User: The target is a GNAT family acetyltransferase from Bacillota, possibly just one domain of it.

Target: MEQLQFLPFDKSMLQECVDLYQQVFSKEPWFDCDERSDVESYFINFYNLNKFAGYVLKRDDKIIALSLGFLKPWIKGEEYYIDQFCVDYSCQGKGIGSFLLNSIKNDLAQKNIHAMMLNTEKDYPSYQFYIKNGFLCFQDIRVLGCEF

Starting nanobody, numbered sequentially: EVQLVESGGGLVQPGGSLRLSCAASGFTISINPMAWFRQAPGKEREGVSGIVALIDFKYYADSVKGRFTISSDNAKNTVYLQMNSLRPEDTAVYYCARAAGNYFVLSEEESYKYWGKGTLVTVSS

Predicted starting complex, target first:
């Protein structure tokens, strides 16, 4: 039976979401070669965050897109920080990503949360996808790192 | 304000056809899950067909598959249900619905918060 579901991420979905993550990010432009156990640990650690928030879109019992993140507090409330967002490779370019973002906005609005935030590579196609979907580039913000 | 207005119901003979329309206002139909439900006298309301136009996704209940076609005209913000080869058991009030915007399962009534008033379809000799 044909079916479409928009659901919260649940731990029982972990293996399928890890499969999807690796399918997507092993290809251009990322070409990631991460060990499966590292990806699993990453998903588990995110799921265990106090403010974890995650979403899946299923078509015919198959997860075809996911969003993984958390609710980040700020002085006026909370915002959804998207740490990962991926769409099944065979489903890309068909509006699935835009539909998932809209579904997430609707759920967040029900929770009185009205902002989403993320980081993305400026030269990757994903940047244009987010701009097209109403995200704004914050020109005066810098992401800084320090290794030691 | 979200509003859904169904039209196109009526009396038709078995084997005939009808086209139902659902004119939507207060939101854009293309990115929202939309569905037709029906309720026959003395029965529970049941899902008939659903659509998410943005992703070209359509669902049909087994009882209507091959006979009914759901479609949309995004410029008119209207969803249609073309009903062919109608049978007496298709007699029902048909409702247009839009999902609530939280988690959903497209075929399940509980996913829908916004409902039209319905249009009666009677299939009788």
């Amino acid at each position: 039976m044909e079916q479409l579901q928009f659901l919260p991420f649940d731990k029982s979905m972990l293996q399928e979401c890890v499969d999807l993550y690796q399918q997507v990010f092993s290809k251009e432009p990322w070409f990631d070669c991460d060990e499966r156990s590292d990806v699993e640990s990453y998903f588990i650690n995110f799921y265990n965050l106090n403010k974890f928030a995650g979403y899946v879109l299923k078509r015919d019992d198959k997860i075809i897109a996911l969003s993984l993140g958390f609710l980040k507090p700020w002085i006026k409330g909370e915002e959804y920080y998207i740490d990962q967002f991926c769409v099944d490779y065979s489903c890309q370019g068909k509006g699935i990503g835009s539909f998932l973002l809209n579904s997430i906005k609707n759920d967040l609005a029900q929770k009185n949360i009205h902002a989403m935030m993320l980081n993305t590579e400026k030269d990757y196609p994903s940047y244009q996808f987010y701009i097209k979907n109403g995200f704004l580039c914050f020109q005066d913000i810098r992401v800084l790192g320090c290794e030691f | 304000e979200v509003q859904l207005v169904e039209s196109g119901g009526g009396l038709v003979q078995p084997g005939g056809s009808l086209r139902l329309s659902c004119a939507a206002s207060g939101f854009t139909i293309s990115i929202n899950p939309m569905a037709w439900f029906r309720q026959a006298p003395g029965k529970e309301r049941e899902g008939v067909s659903g659509i998410v136009a943005l992703i070209d996704f359509k669902y049909y209940a087994d009882s209507v598959k091959g006979r009914f076609t759901i479609s949309s005209d995004n410029a008119k913000n209207t969803v249609y249900l073309q009903m062919n080869s109608l049978r007496p058991e298709d007699t029902a009030v048909y409702y247009c619905a839009r999902a609530a915007g939280n988690y959903f399962v497209l075929s399940e009534e509980e996913s829908y918060k916004y409902w039209g008033k319905g249009t009666l379809v009677t299939v009788s000799s």

Advisor: All structures and mutation effects here are computed predictions, not measurements.

User: True or false: Y103L/F104Y would favor binding.

Advisor: False; it is predicted to disfavor binding. In CDR3, Tyr103 lies against target Phe6, Leu7, Pro8, Tyr55 and Asp107, whereas leucine keeps only Leu7. Tyr104 gains a hydrogen bond to target Ser103 but loses phenylalanine's packing on Leu4, Gln5 and Phe99. Either loss could matter. The starting design remains the parent, the best so far.

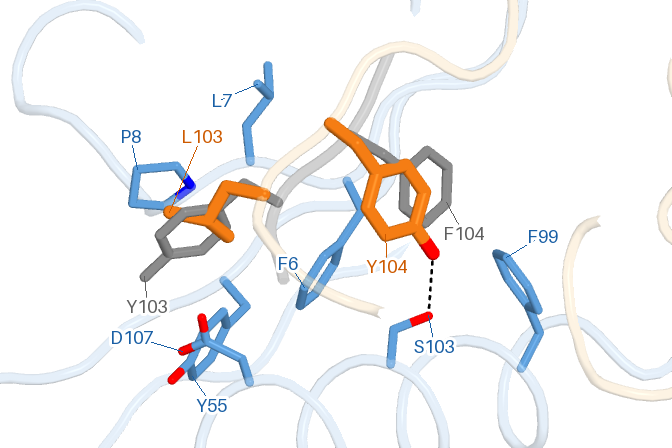
Y103L/F104Y near target Phe6, Tyr55 and Phe99, with old side chains gray, new ones orange and target residues blue. Throughout, dashed lines are the polar contacts of just the one model drawn; the discussion ignores those that don't recur across predictions.

User: What is the expected effect of Y103H/F104E?

Advisor: It is expected to diminish binding greatly. His103 only grazes target Phe6. Glu104 keeps the backbone hydrogen bond to Phe6 but none of the ring's packing, and a charge probably suits this hydrophobic patch poorly.

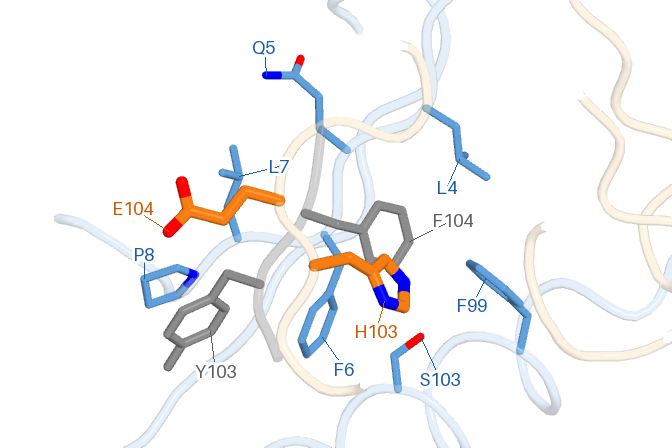
Y103H/F104E beside target Leu4, Phe6 and Phe99.

User: Is the interaction likely to be reinforced by I31L/V52T/L54D/Y103F?

Advisor: No, likely severely undermined, and the candidate has no reliable pose. In the parent, CDR1's Ile31 touches target Asn102, while CDR2's Val52 and Leu54 cover target Phe99. Polar replacements may spoil that cover, though the four mutations cannot be separated.

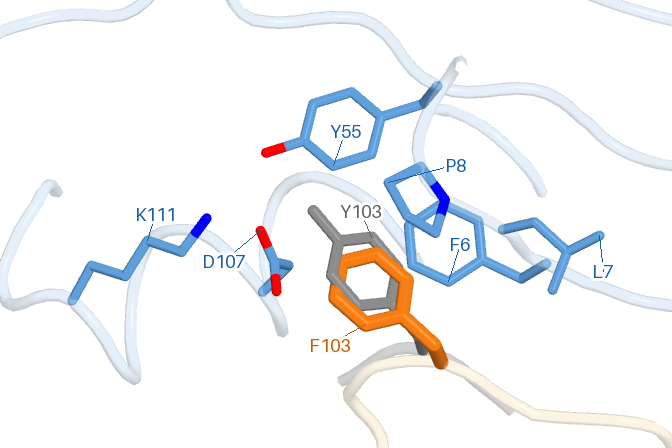
Y103F near target Phe6, Tyr55 and Asp107.

User: Which binds more tightly, N32Q/I55W/F57V/N102H or the parent?

Advisor: The parent, by a wide predicted margin; the candidate's placement is uncertain. Binder Asn32 and Asn102 make only glancing contact, but Ile55 nestles against target Leu4, Gly95, Ile96 and Phe99. Tryptophan may crowd that site, and valine may fall short of Phe57's reach across target Glu2 to Leu4 and Arg59.

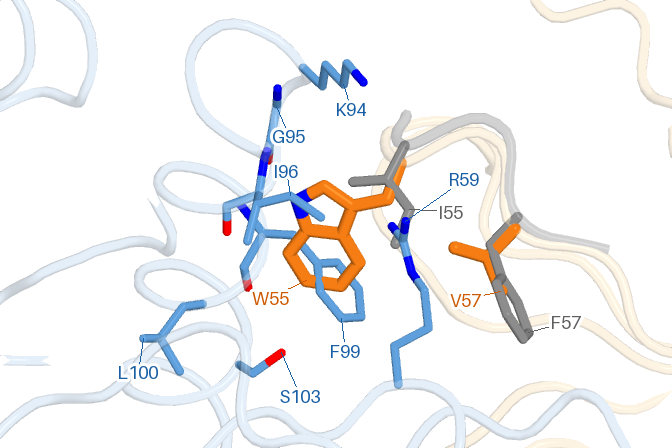
I55W/F57V laid onto the parent's pose, near target Arg59, Ile96 and Phe99.

User: True or false: G101R would favor binding.

Advisor: False; predicted binding weakens. CDR3's Gly101 forms a backbone hydrogen bond with target Asp107, while arginine rests on target Asn106 instead. A long, flexible, charged side chain may fit poorly beside this helix.

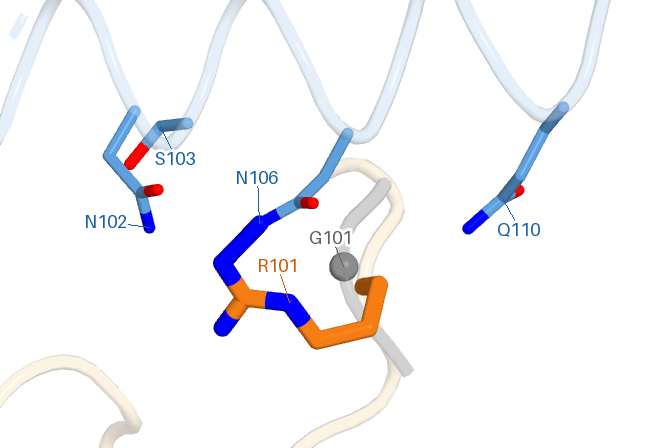
G101R beside target Asn106 and Gln110.

User: What should I expect from I31L/P33V/N102H/L106G?

Advisor: A steep drop in predicted binding, with no dependable pose. The parent's Pro33 touches target Phe99, and Leu106 both packs against target Leu4 and pairs with its backbone. Glycine removes that side chain and may loosen the pairing, but no single mutation can be blamed.

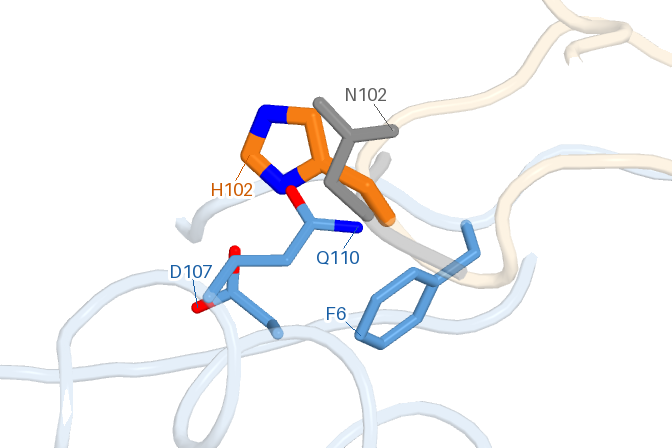
N102H near target Phe6, Asp107 and Gln110.

User: Is V105I likely to reinforce the interaction?

Advisor: No, it likely leaves it as is, so the parent stays. Both residues lie against target Gln3 and Gln5, and the extra carbon finds no new partner.

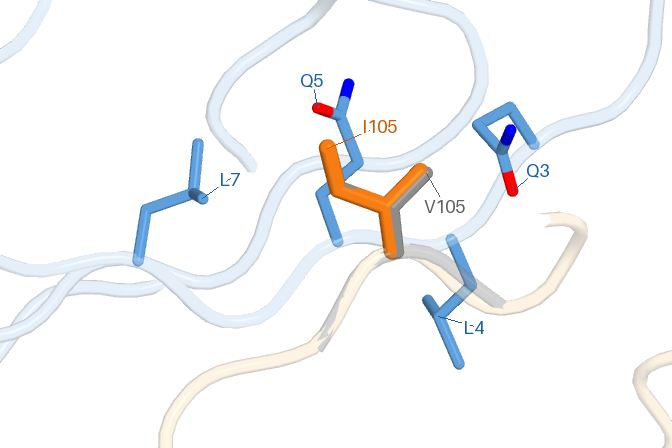
V105I beside target Gln3 and Gln5.

User: Compare V52A/F57Y/G101F/S107G with the parent: which binds more tightly?

Advisor: The parent is predicted to, by far. Alanine shortens a side chain that touches target Leu4 and Phe99, glycine removes Ser107's hydroxyl beside target Gln3, and positions 57 and 101 grow bulkier. Without a trustworthy pose, the cause stays open.

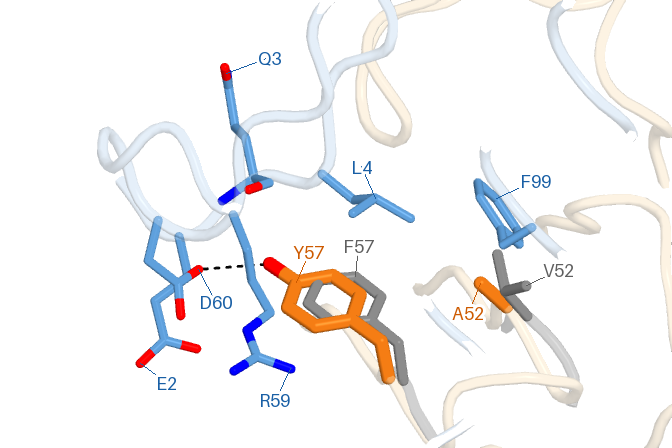
F57Y/V52A near target Leu4, Arg59 and Phe99.

User: True or false: I55G/Y103I would favor binding.

Advisor: False; it is predicted to disfavor binding strongly, and no convincing pose emerges. Glycine gives up Ile55's hydrophobic bulk and isoleucine lacks Tyr103's broad ring, so CDR2 and CDR3 plausibly lose their grip together.

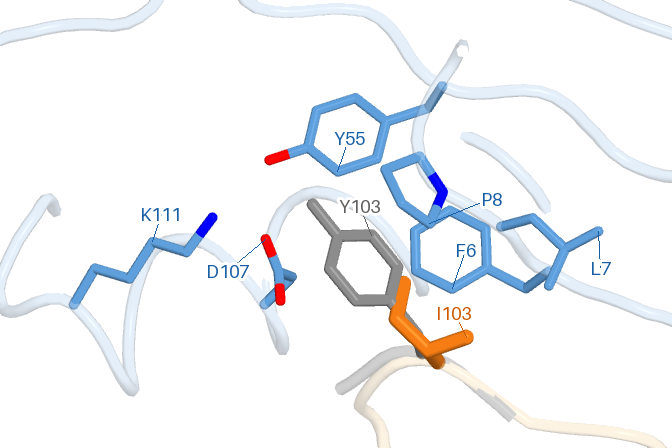
Y103I near target Phe6, Pro8 and Tyr55.

User: What is the expected effect of N32L/S107H?

Advisor: It is expected to diminish binding. Position 32 only brushes target Asn106 either way. His107 packs against target Met1 and Gln3 but gives up serine's hydrogen bonds to Gln3, and binder Val105 and Leu106 lose contacts with Gln3 too. That makes histidine the likelier cause.

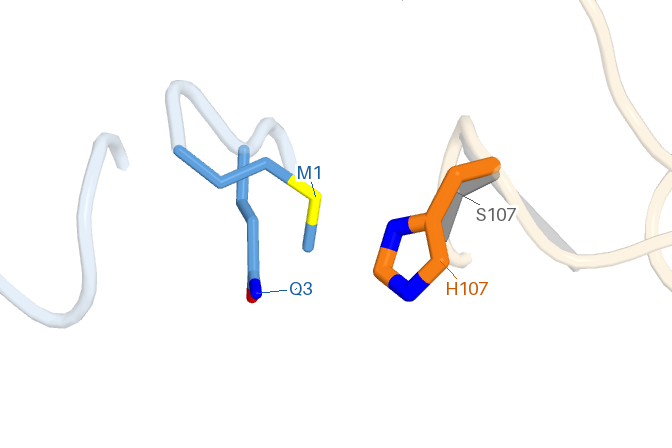
S107H beside target Met1 and Gln3.

User: Would I31T/N102K be likely to reinforce the interaction?

Advisor: No, it likely undermines it. Ile31 packs against target Asn102, which the smaller, polar threonine only skims. Lys102 stays as marginal as the asparagine it replaces, forming no salt bridge with nearby target Asp107.

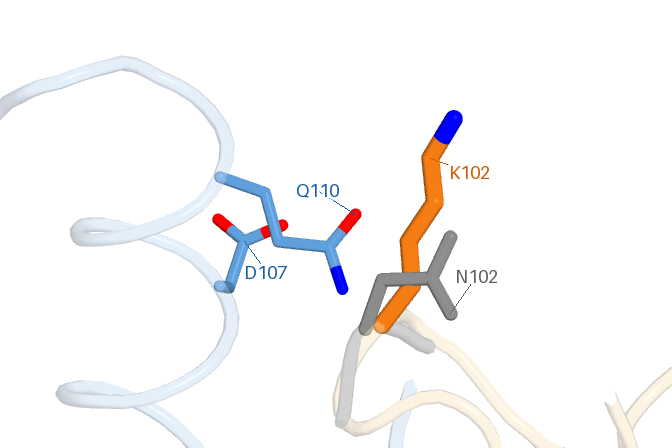
N102K near target Asp107 and Gln110.

User: Between F57D and the parent, which binds more tightly?

Advisor: The parent, in the prediction. Aspartate gains a salt bridge with target Arg59 but surrenders the ring's packing on Glu2, Gln3, Leu4 and Arg59. Binder Pro33 and Leu54 also lose contacts with the target helix. One charge pair apparently cannot replace that broad surface.

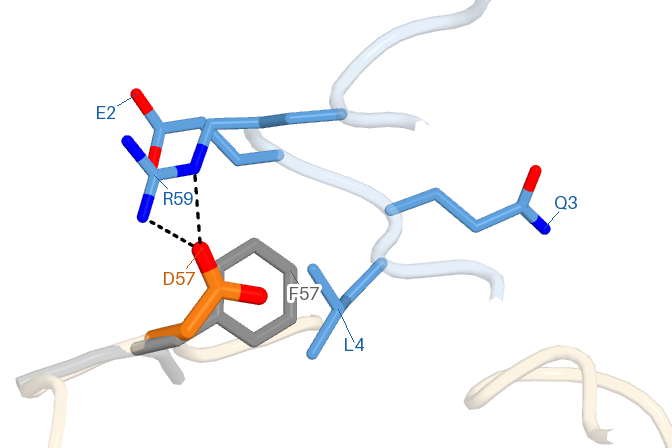
F57D beside target Glu2, Leu4 and Arg59.

User: True or false: S107Y would favor binding.

Advisor: False; it is predicted to disfavor binding. Tyrosine still hydrogen-bonds to target Gln3, but the backbone bonds from binder positions 106 and 107 to Gln3 disappear, as does Val105's contact with it. As with histidine, a ring seems to disturb the fit here.

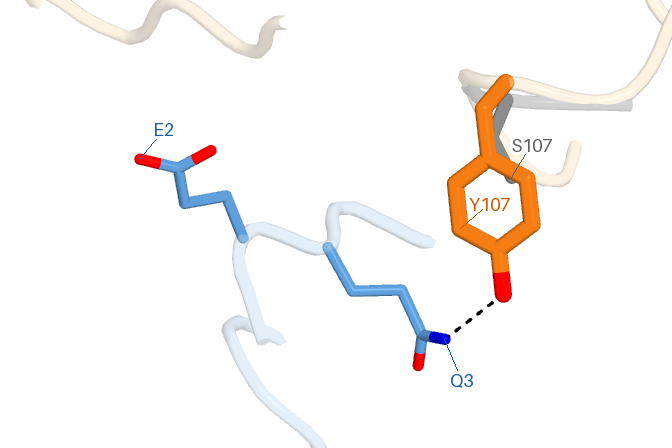
S107Y beside target Glu2 and Gln3.

User: What effect is expected from P33G/F104Q?

Advisor: Diminished binding is expected. Gly33 loses touch with target Phe99, and Gln104 retains only the backbone bond to target Phe6. Binder Asp56 gains a hydrogen bond to target Arg59, but that apparently cannot offset the lost hydrophobic packing.

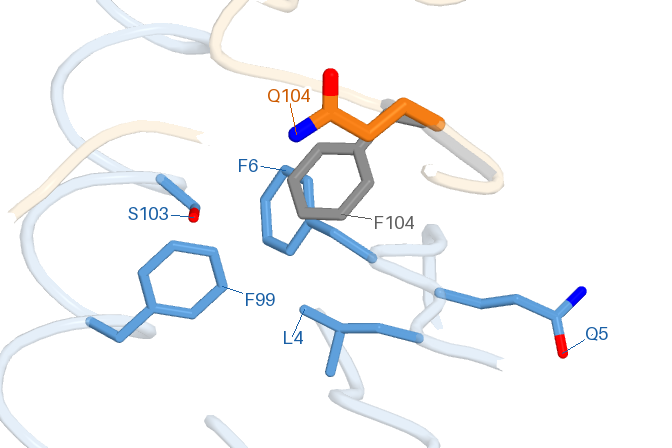
F104Q near target Leu4, Phe6 and Phe99.

User: Is the interaction likely to be reinforced by L54F/G101P?

Advisor: Yes, likely reinforced, and this candidate becomes the parent. Leu54 touches target Ser98 and Phe99; phenylalanine lies on Gly95 and Ser98, where glycine leaves room for a ring. Pro101 trades the backbone bond to target Asp107 for packing on Gln110 and may stiffen CDR3. Binder Ile31 also takes over Pro33's contact with Phe99. Either mutation could carry the gain.

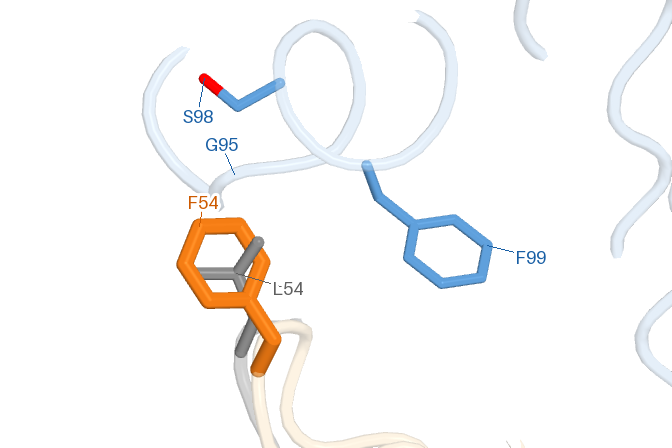
L54F beside target Gly95, Ser98 and Phe99.

User: Which binds more tightly, F104W or this parent?

Advisor: The F104W candidate is predicted to, and it is carried forward. Tryptophan keeps the packing on target Leu4, Gln5, Phe6 and Phe99 and the backbone bond to Phe6, while binder Phe54 now reaches Phe99. The larger ring probably fills the space between the target's strand and helix more fully.

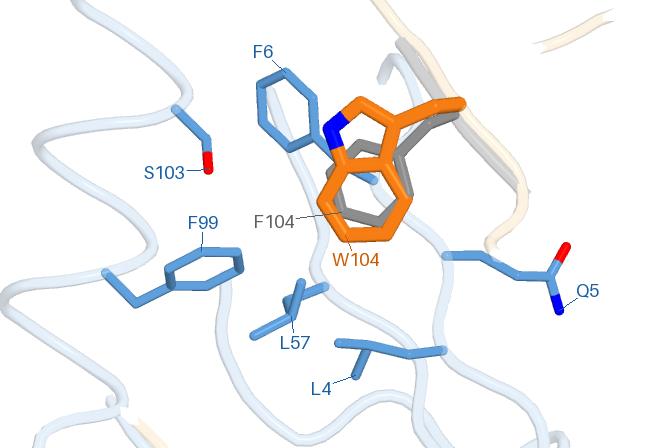
F104W among target Leu4, Phe6, Leu57 and Phe99.

User: True or false: F54L/I55F/Y103A/L106F would favor binding.

Advisor: False; predicted binding falls sharply, and the pose is unreliable. Position 54 reverts to leucine, alanine strips away Tyr103's ring, and phenylalanines replace two aliphatic residues that touch target Leu4. Lost packing and crowding could both contribute.

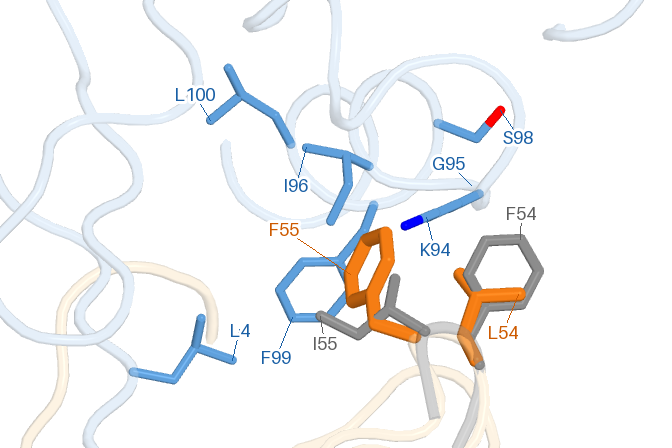
I55F/F54L laid onto the parent's pose, near target Leu4, Gly95 and Phe99.

User: What is the expected effect of Y59W/A100S/V105T/L106V?

Advisor: It is expected to enhance binding, and all four mutations are kept. CDR2's Tyr59 only grazes target Glu2, whereas tryptophan packs on Met1. Thr105 keeps valine's contacts and adds a hydrogen bond to target Gln5. Val106 preserves the pairing with target Leu4 and packs on Gln3, though backbone bonds to Gln3 are lost. Position 100 makes no lasting contact either way, while binder Asn102 gains a hydrogen bond to target Asp107. The credit cannot be divided among the four.

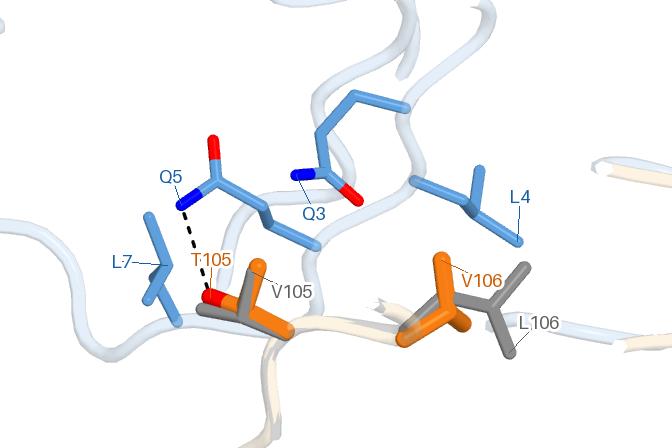
V105T/L106V along target Gln3, Leu4 and Gln5.

User: Which design is best overall, and what does this target want?

Advisor: The best carries L54F/Y59W/A100S/G101P/F104W/V105T/L106V. It has a confidently modelled interface and is predicted to bind far better than the starting design.

Final sequence: EVQLVESGGGLVQPGGSLRLSCAASGFTISINPMAWFRQAPGKEREGVSGIVAFIDFKWYADSVKGRFTISSDNAKNTVYLQMNSLRPEDTAVYYCARASPNYWTVSEEESYKYWGKGTLVTVSS

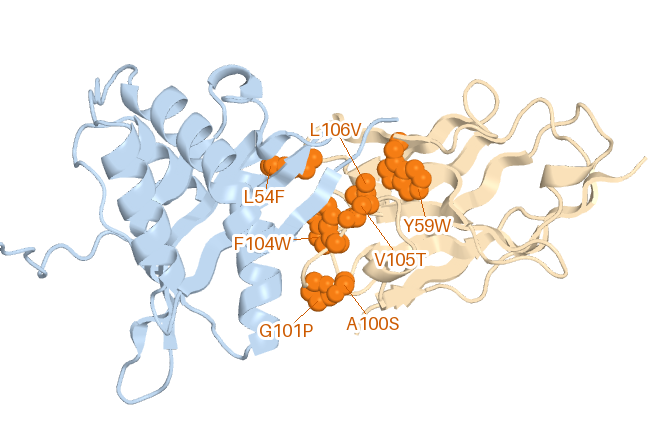
The final complex, with the target pale blue, the binder pale orange and side chains that differ from the start as orange spheres.

The predictions favor a CDR3 that pairs with the target's first strand, through backbone bonds from binder positions 104 and 106 to Phe6 and Leu4. Position 104 does best with a large hydrophobic ring, tryptophan over phenylalanine, and Tyr103 spreads across target Phe6 to Pro8, Tyr55 and Asp107. Compact residues suit binder positions 105 to 107, with hydroxyls at 105 and 107 meeting target Gln5 and Gln3.

They also favor hydrophobic cover around target Phe99 from Ile31, Val52, Phe54 and Ile55, and a ring at 57 against target Leu4 and Arg59. Pro101 and Trp59 add packing at the edges, though neither is tested alone.

The predictions argue against swapping Phe57's ring for aspartate, placing arginine at binder position 101 or putting a ring at 107. Candidates that replace Tyr103 or Ile55, or put glutamate, glutamine or tyrosine at 104, also fare worse, though always with other mutations present.